# Designing a minibinder against a Cytophagales nuclear transport factor 2 family protein

Target sequence: MTKITIKPDCGNAPKKTFIRDFNVAFAEGNAAFILDHVDENIRWCIYGDFDVSGKQSFKKGIDKMLAYPSPKELIIDSIVTHGSEAAANGLMVMEDTTFAFCDIYKFRSAGSRVLLDLKSFVVKV

Starting minibinder, 82 residues: SPLTEEEEERLLAEAYRRYFFGQEFETIEEAARAVLKYLIENGASPEFVERFVEDFAVLYPEVSRSTLEEFVEEFRREEEAR

In silico complex, binder last:
Amino acid sequence: MTKITIKPDCGNAPKKTFIRDFNVAFAEGNAAFILDHVDENIRWCIYGDFDVSGKQSFKKGIDKMLAYPSPKELIIDSIVTHGSEAAANGLMVMEDTTFAFCDIYKFRSAGSRVLLDLKSFVVKV
Amino acid sequence: SPLTEEEEERLLAEAYRRYFFGQEFETIEEAARAVLKYLIENGASPEFVERFVEDFAVLYPEVSRSTLEEFVEEFRREEEAR
Repeated sequence: MTKITIKPDCGNAPKKTFIRDFNVAFAEGNAAFILDHVDENIRWCIYGDFDVSGKQSFKKGIDKMLAYPSPKELIIDSIVTHGSEAAANGLMVMEDTTFAFCDIYKFRSAGSRVLLDLKSFVVKV
Repeated sequence: SPLTEEEEERLLAEAYRRYFFGQEFETIEEAARAVLKYLIENGASPEFVERFVEDFAVLYPEVSRSTLEEFVEEFRREEEAR
């Protein structure tokens, strides 16, 4: 079971709460939640890995990412939001290794929970 | 006996864990080769392997489809010779 740690500075605004839930869904392998909140033309770029467009290709990327073992701990350090855009960073603590991540989100609109674009930066630390 | 779809999916997940998470290979092509070898040696059906090749080409277009197909042919011949 993954331990979830949300740093106090993340806040509780609705879009920040959604981004929190979105990251938790990745850590817990909840593909259905993730897929329910992306546009049919979603673009997902993990720099150094893949850059795909469309929900079918996005699902293939999700399946690959969820093949990794669930982390022992997901730490969400900061979440910032502005209009239809957001960023979140944190750590995924695995058994023998830790990955630092930063994700940039673009939504359909400021009030939307539907993601149009996700850019991910993941580094082994 | 033939693997179920669920068993094939678990086999693929294990291959990804070994060869992408572990980062034992320096190139995506080398990782693809290792995944295909693992799938074929552990009984993944030709149809499942074909779907993997199609999906992999979507995620990693820098590795040519023909290269992946050559790996599949190599490992199929090895399995037939065992």

The target is a nuclear transport factor 2 family protein from Cytophagales, and the starting binder meets it in two places. Binder helix 1 lies against target K64, A67, Y68, P69, M94 and F99, a largely hydrophobic surface. Binder helix 3 and the loop after it cover target D49 and F50 on a strand, and S57, K60 and K64 on a helix.

All structures and effects on binding here are inferred from a prediction model, not measured. Each step makes one change to the running best and is compared with it.

## Helix 3 and the positions beyond it

Step 1, Y60→F in the loop after helix 3, is predicted to weaken binding. The tyrosine packs against target D49, F50 and K64 and hydrogen-bonds to D49 and K64. Phenylalanine keeps the ring but lacks the hydroxyl, and the variant has no reliable placement on the target. This suggests that the polar tip helps anchor the loop.

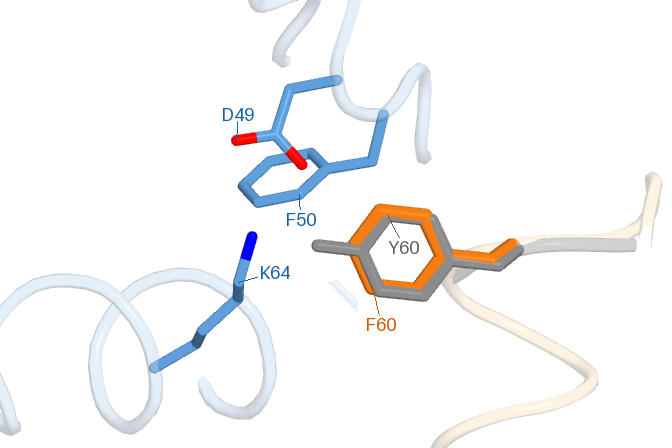
Y60→F laid onto the earlier pose near target D49, F50 and K64, with the old side chain gray, the new one orange and target residues blue. Here and below, any dashes link polar atoms that lie close in one sampled model; the discussion ignores those that don't recur across predictions.

Step 2, F71→I in helix 4, leaves predicted binding about the same. Neither side chain makes lasting contact with the target. Binder F20 loses its packing against target Y68, at no evident cost. The running best keeps F71.

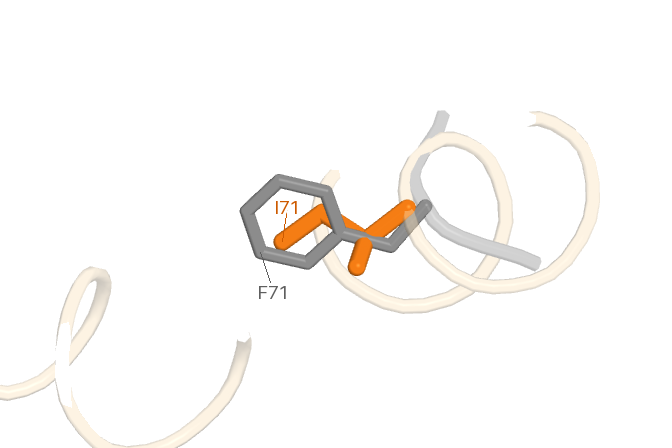
F71→I, with no target residue near enough to draw.

Step 3 is E62→Q, in the loop, and the expected binding is essentially unchanged. Neither residue holds a contact with the target, so removing the charge probably matters little. E62 stays.

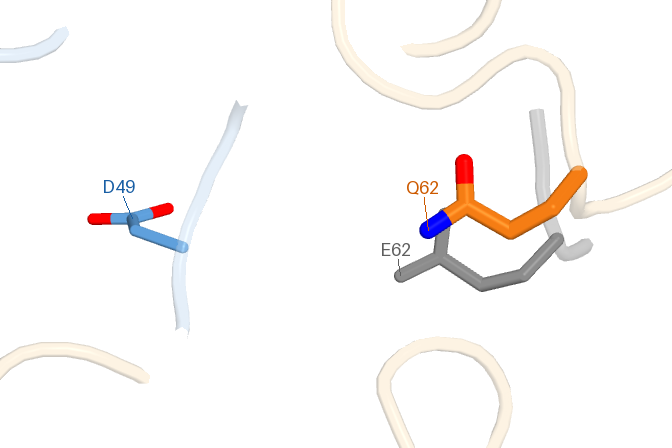
E62→Q with target D49.

In step 4, D55→A in helix 3 gives what is expected to be a weaker binder. The aspartate rests against target K60 and forms a salt bridge with it. Alanine cannot pair with a charge, and the complex is no longer modelled with confidence. Lost pairing is one possible cause, though this change alone cannot establish it.

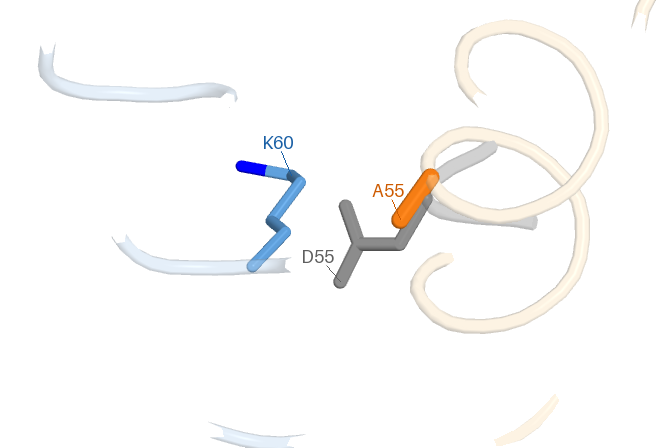
D55→A laid onto the earlier pose, beside target K60.

Step 5, L59→Y in helix 3, is predicted to weaken binding. Leucine fits against the ring of target F50 and against target K60, whose side chain is hydrocarbon up to its charged tip. With tyrosine, no dependable binding arrangement emerges. A longer, rigid ring may be too much for this space.

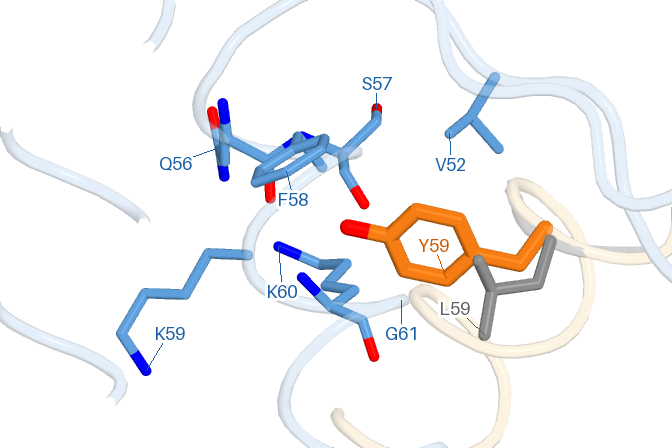
L59→Y laid onto the earlier pose, with target residues including V52, S57, K60 and G61.

Step 6 makes L59→V, and a weaker binder is expected. Valine is still hydrophobic, yet its position on the target is uncertain. Being shorter, it may not reach target F50 and K60 as leucine does. Together with the tyrosine result, this points to a need for a particular size and shape.

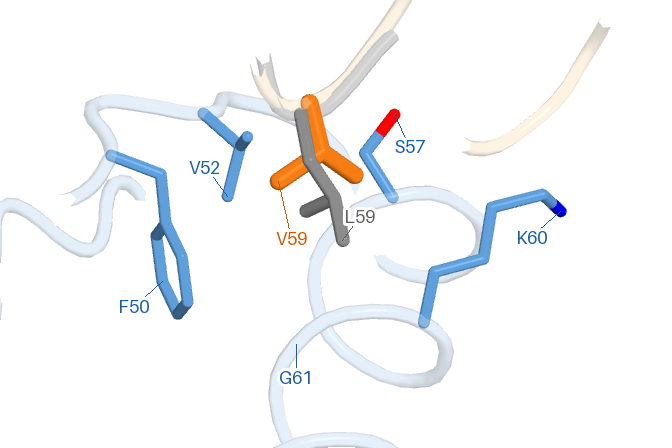
L59→V laid onto the earlier pose, among target F50, V52, S57, K60 and G61.

Step 7, D55→G in helix 3, is predicted to strengthen binding. The salt bridge disappears and glycine only grazes target K60, while binder L59 gains packing against target G61. The bridge is therefore dispensable, and its loss cannot fully explain the alanine result. Perhaps having no side chain lets the helix settle closer, which even a methyl group would prevent. G55 joins the running best.

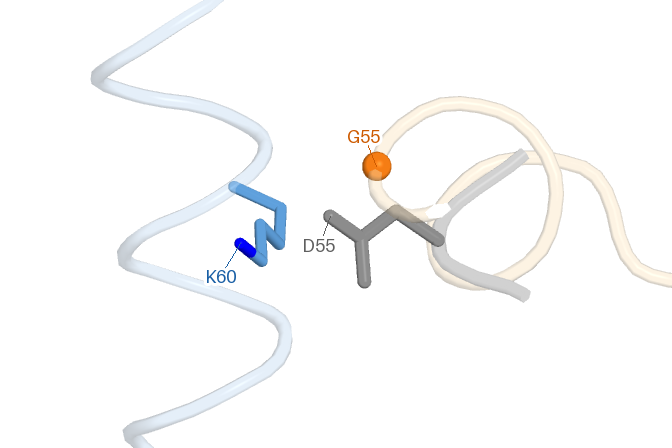
D55→G beside target K60.

## Helices 1 and 2

With step 8, I28→K in helix 2, the design is expected to be a stronger binder. Isoleucine has no lasting target contact, whereas lysine just reaches target G48 and D49. Elsewhere, binder F21 gains a backbone hydrogen bond to target K124. A positive charge near D49 plausibly helps, although no salt bridge is seen. K28 is carried forward.

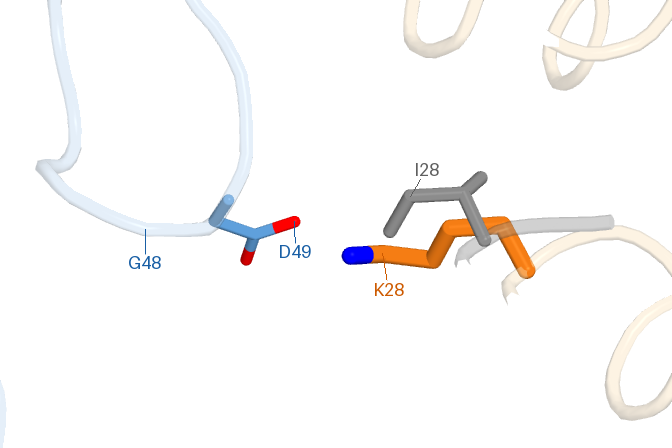
I28→K near target G48 and D49.

Step 9, A13→V in helix 1, is predicted to weaken binding sharply. Alanine sits against target P69, but valine packs on target A67. Binder R17 picks up P69, and the backbone hydrogen bond from binder F21 to target K124 is lost. The branched side chain seems to shift the helix at a spot where a small residue fits.

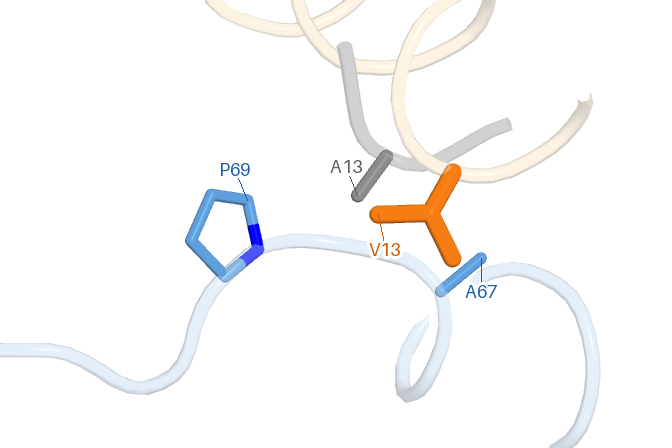
A13→V with target A67 and P69.

Step 10 changes Y16→K in helix 1, and the result is expected to be a much weaker binder. The tyrosine spreads across target K64, A67 and Y68, while the lysine variant finds no convincing placement. Lysine gives up a broad, flat packing surface and brings a like charge close to target K64. Either could contribute.

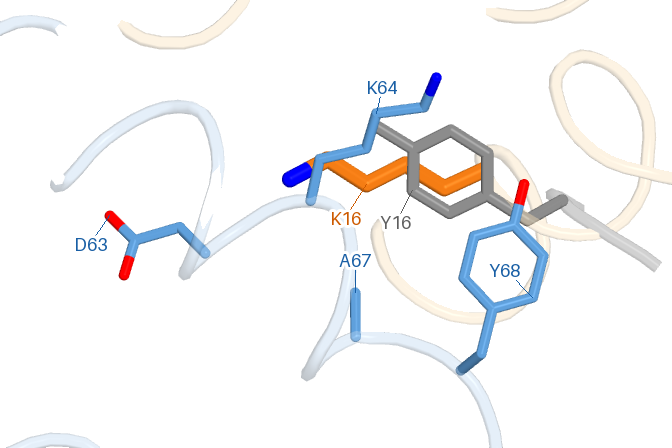
Y16→K among target D63, K64, A67 and Y68.

Step 11, F21→I in helix 1, is predicted to strengthen binding greatly. Isoleucine keeps the same partners, packing on target Y68 and F99 with a backbone hydrogen bond to target K124. The one addition is that binder F20 now packs on Y68. The smaller hydrophobic side chain may leave its neighbor room to settle, but the contacts do not fully explain so large a gain. The running best takes I21.

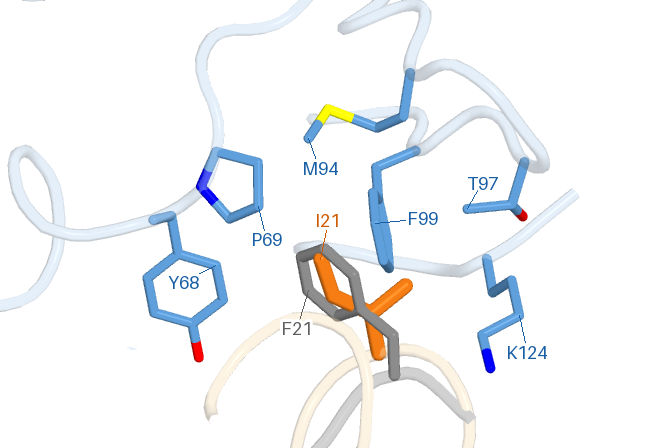
F21→I with target Y68, P69, M94, T97, F99 and K124.

In step 12, G22→V in helix 1 yields what is expected to be a stronger binder. Glycine has no persistent contact here. Valine packs against target D96, and binder R17 now packs on D96 too. The added side chain appears to extend the interface along this target loop, and V22 is kept.

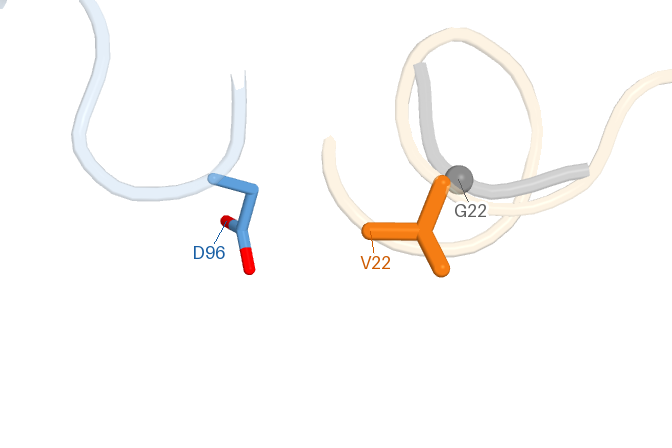
G22→V beside target D96.

Step 13, R17→M in helix 1, is predicted to weaken binding substantially. In the running best, arginine lies against target P69 and D96 and forms a salt bridge with D96. Methionine is similarly long and flexible but uncharged, and the variant cannot be placed reliably. The charge pairing is probably what it lacks.

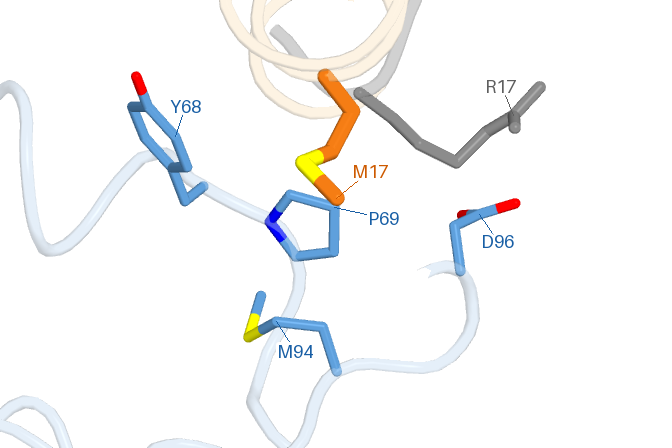
R17→M laid onto the earlier pose, near target Y68, P69, M94 and D96.

Step 14 is F20→G in helix 1, and a far weaker binder is expected. The ring's packing on target K64 and Y68 gives way to a backbone hydrogen bond with Y68. Binder R17 loses its packing on target P69 and D96, and binder I21 loses target Y68. New contacts, binder Q23 on target G48 and a hydrogen bond from binder K28 to the backbone of target D49, do not compensate. The ring seems to hold this stretch of helix in position.

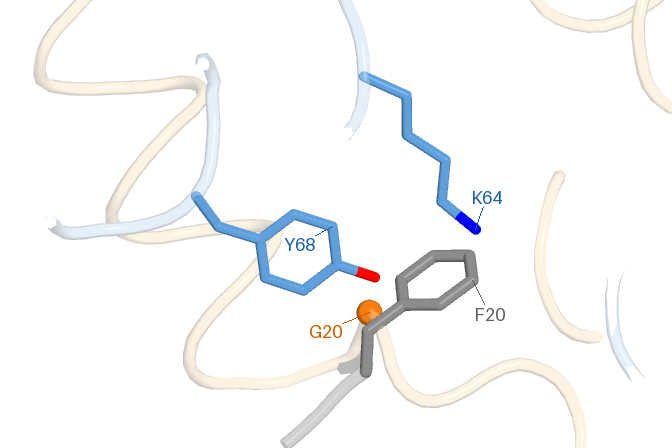
F20→G with target K64 and Y68.

## Helix 3 and its adjoining loop

Step 15 applies L59→Y to the current running best and is predicted to weaken binding severely. Leucine now packs against target F50, K60, G61 and K64. Tyrosine again leaves the complex poorly defined, so the intervening changes do not seem to have made room for a ring.

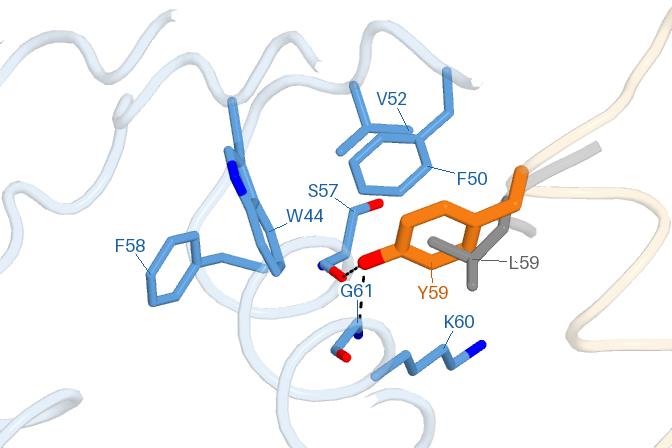
L59→Y among target residues including W44, F50, V52, K60 and G61.

Step 16, E54→D in helix 3, makes little difference to predicted binding. Glutamate only brushes target K60, and the shorter aspartate has no stable contact. That marginal touch appears to contribute little. E54 remains.

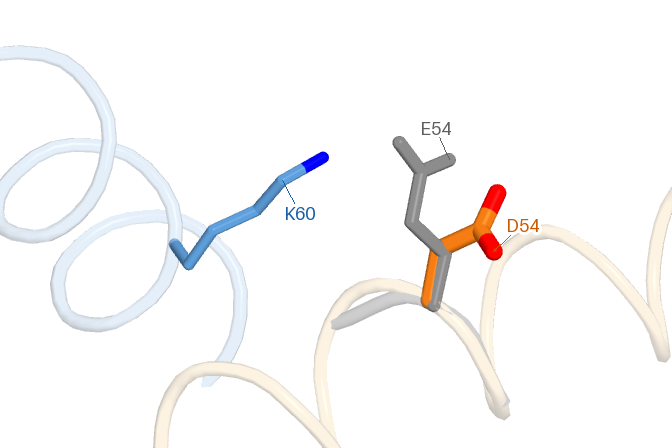
E54→D near target K60.

Step 17 makes Y60→F in the loop of the running best, and the variant is expected to be a much weaker binder. Tyrosine still packs on target D49, F50 and K64 and hydrogen-bonds to D49 and K64. Without its hydroxyl, the placement is again uncertain, suggesting that gains elsewhere cannot replace those bonds.

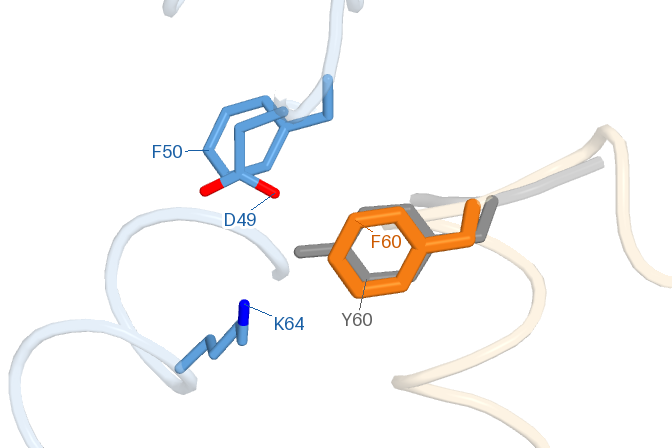
Y60→F laid onto the earlier pose, near target D49, F50 and K64.

Step 18, L59→E in helix 3, is predicted to weaken binding greatly. Leucine's packing on target F50, K60, G61 and K64 gives way to a complex with no trustworthy arrangement. The nearby lysines might seem to invite an acid, but burying a charge against F50 is likely to be costly.

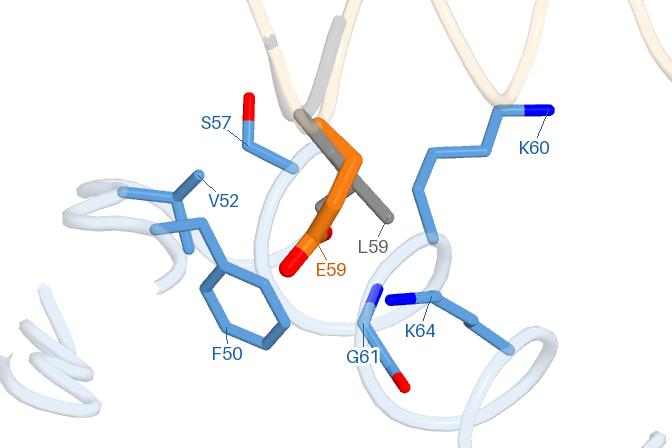
L59→E laid onto the earlier pose, among target F50, V52, S57, K60, G61 and K64.

From step 19, L59→N in helix 3, a far weaker binder is expected. Asparagine is neutral and close to leucine in shape, yet it too gives no reliable placement. Its polar amide probably suits the nonpolar surface around target F50 poorly.

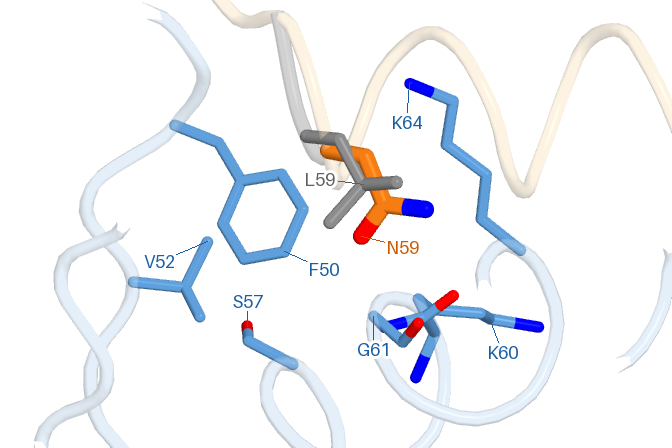
L59→N laid onto the earlier pose, among target F50, V52, S57, K60, G61 and K64.

## The whole interface

The best design overall carries D55→G + I28→K + F21→I + G22→V. It is expected to be a much stronger binder than the starting design, and its interface is predicted with confidence.

Final sequence: SPLTEEEEERLLAEAYRRYFIVQEFETKEEAARAVLKYLIENGASPEFVERFVEGFAVLYPEVSRSTLEEFVEEFRREEEAR

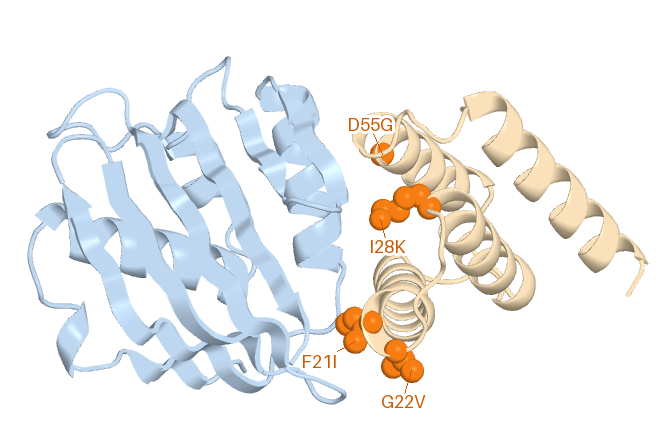
The final complex, with the target pale blue, the binder pale orange and side chains that differ from the start as orange spheres.

On binder helix 1, the predictions favor aromatic rings at 16 and 20 across target K64 and Y68, and a compact isoleucine at 21 against target Y68 and F99. They favor a small alanine at 13 beside target P69, with arginine at 17 and valine at 22 meeting target D96. Binder E24 also forms a salt bridge with target K124, though no step tests it.

On the other side, the predictions favor leucine at binder position 59 against target F50 and the helix bearing K60, G61 and K64. They also favor tyrosine at 60, hydrogen-bonded to target D49 and K64, along with glycine at 55 and lysine at 28. Binder positions 54, 62 and 71 tolerate the conservative changes tried.

The changes they argue against are adding bulk at 13, removing the ring at 16 or 20, neutralizing 17, putting alanine at 55 and dropping the hydroxyl at 60. At 59, larger, smaller, charged and polar replacements are all predicted to weaken binding.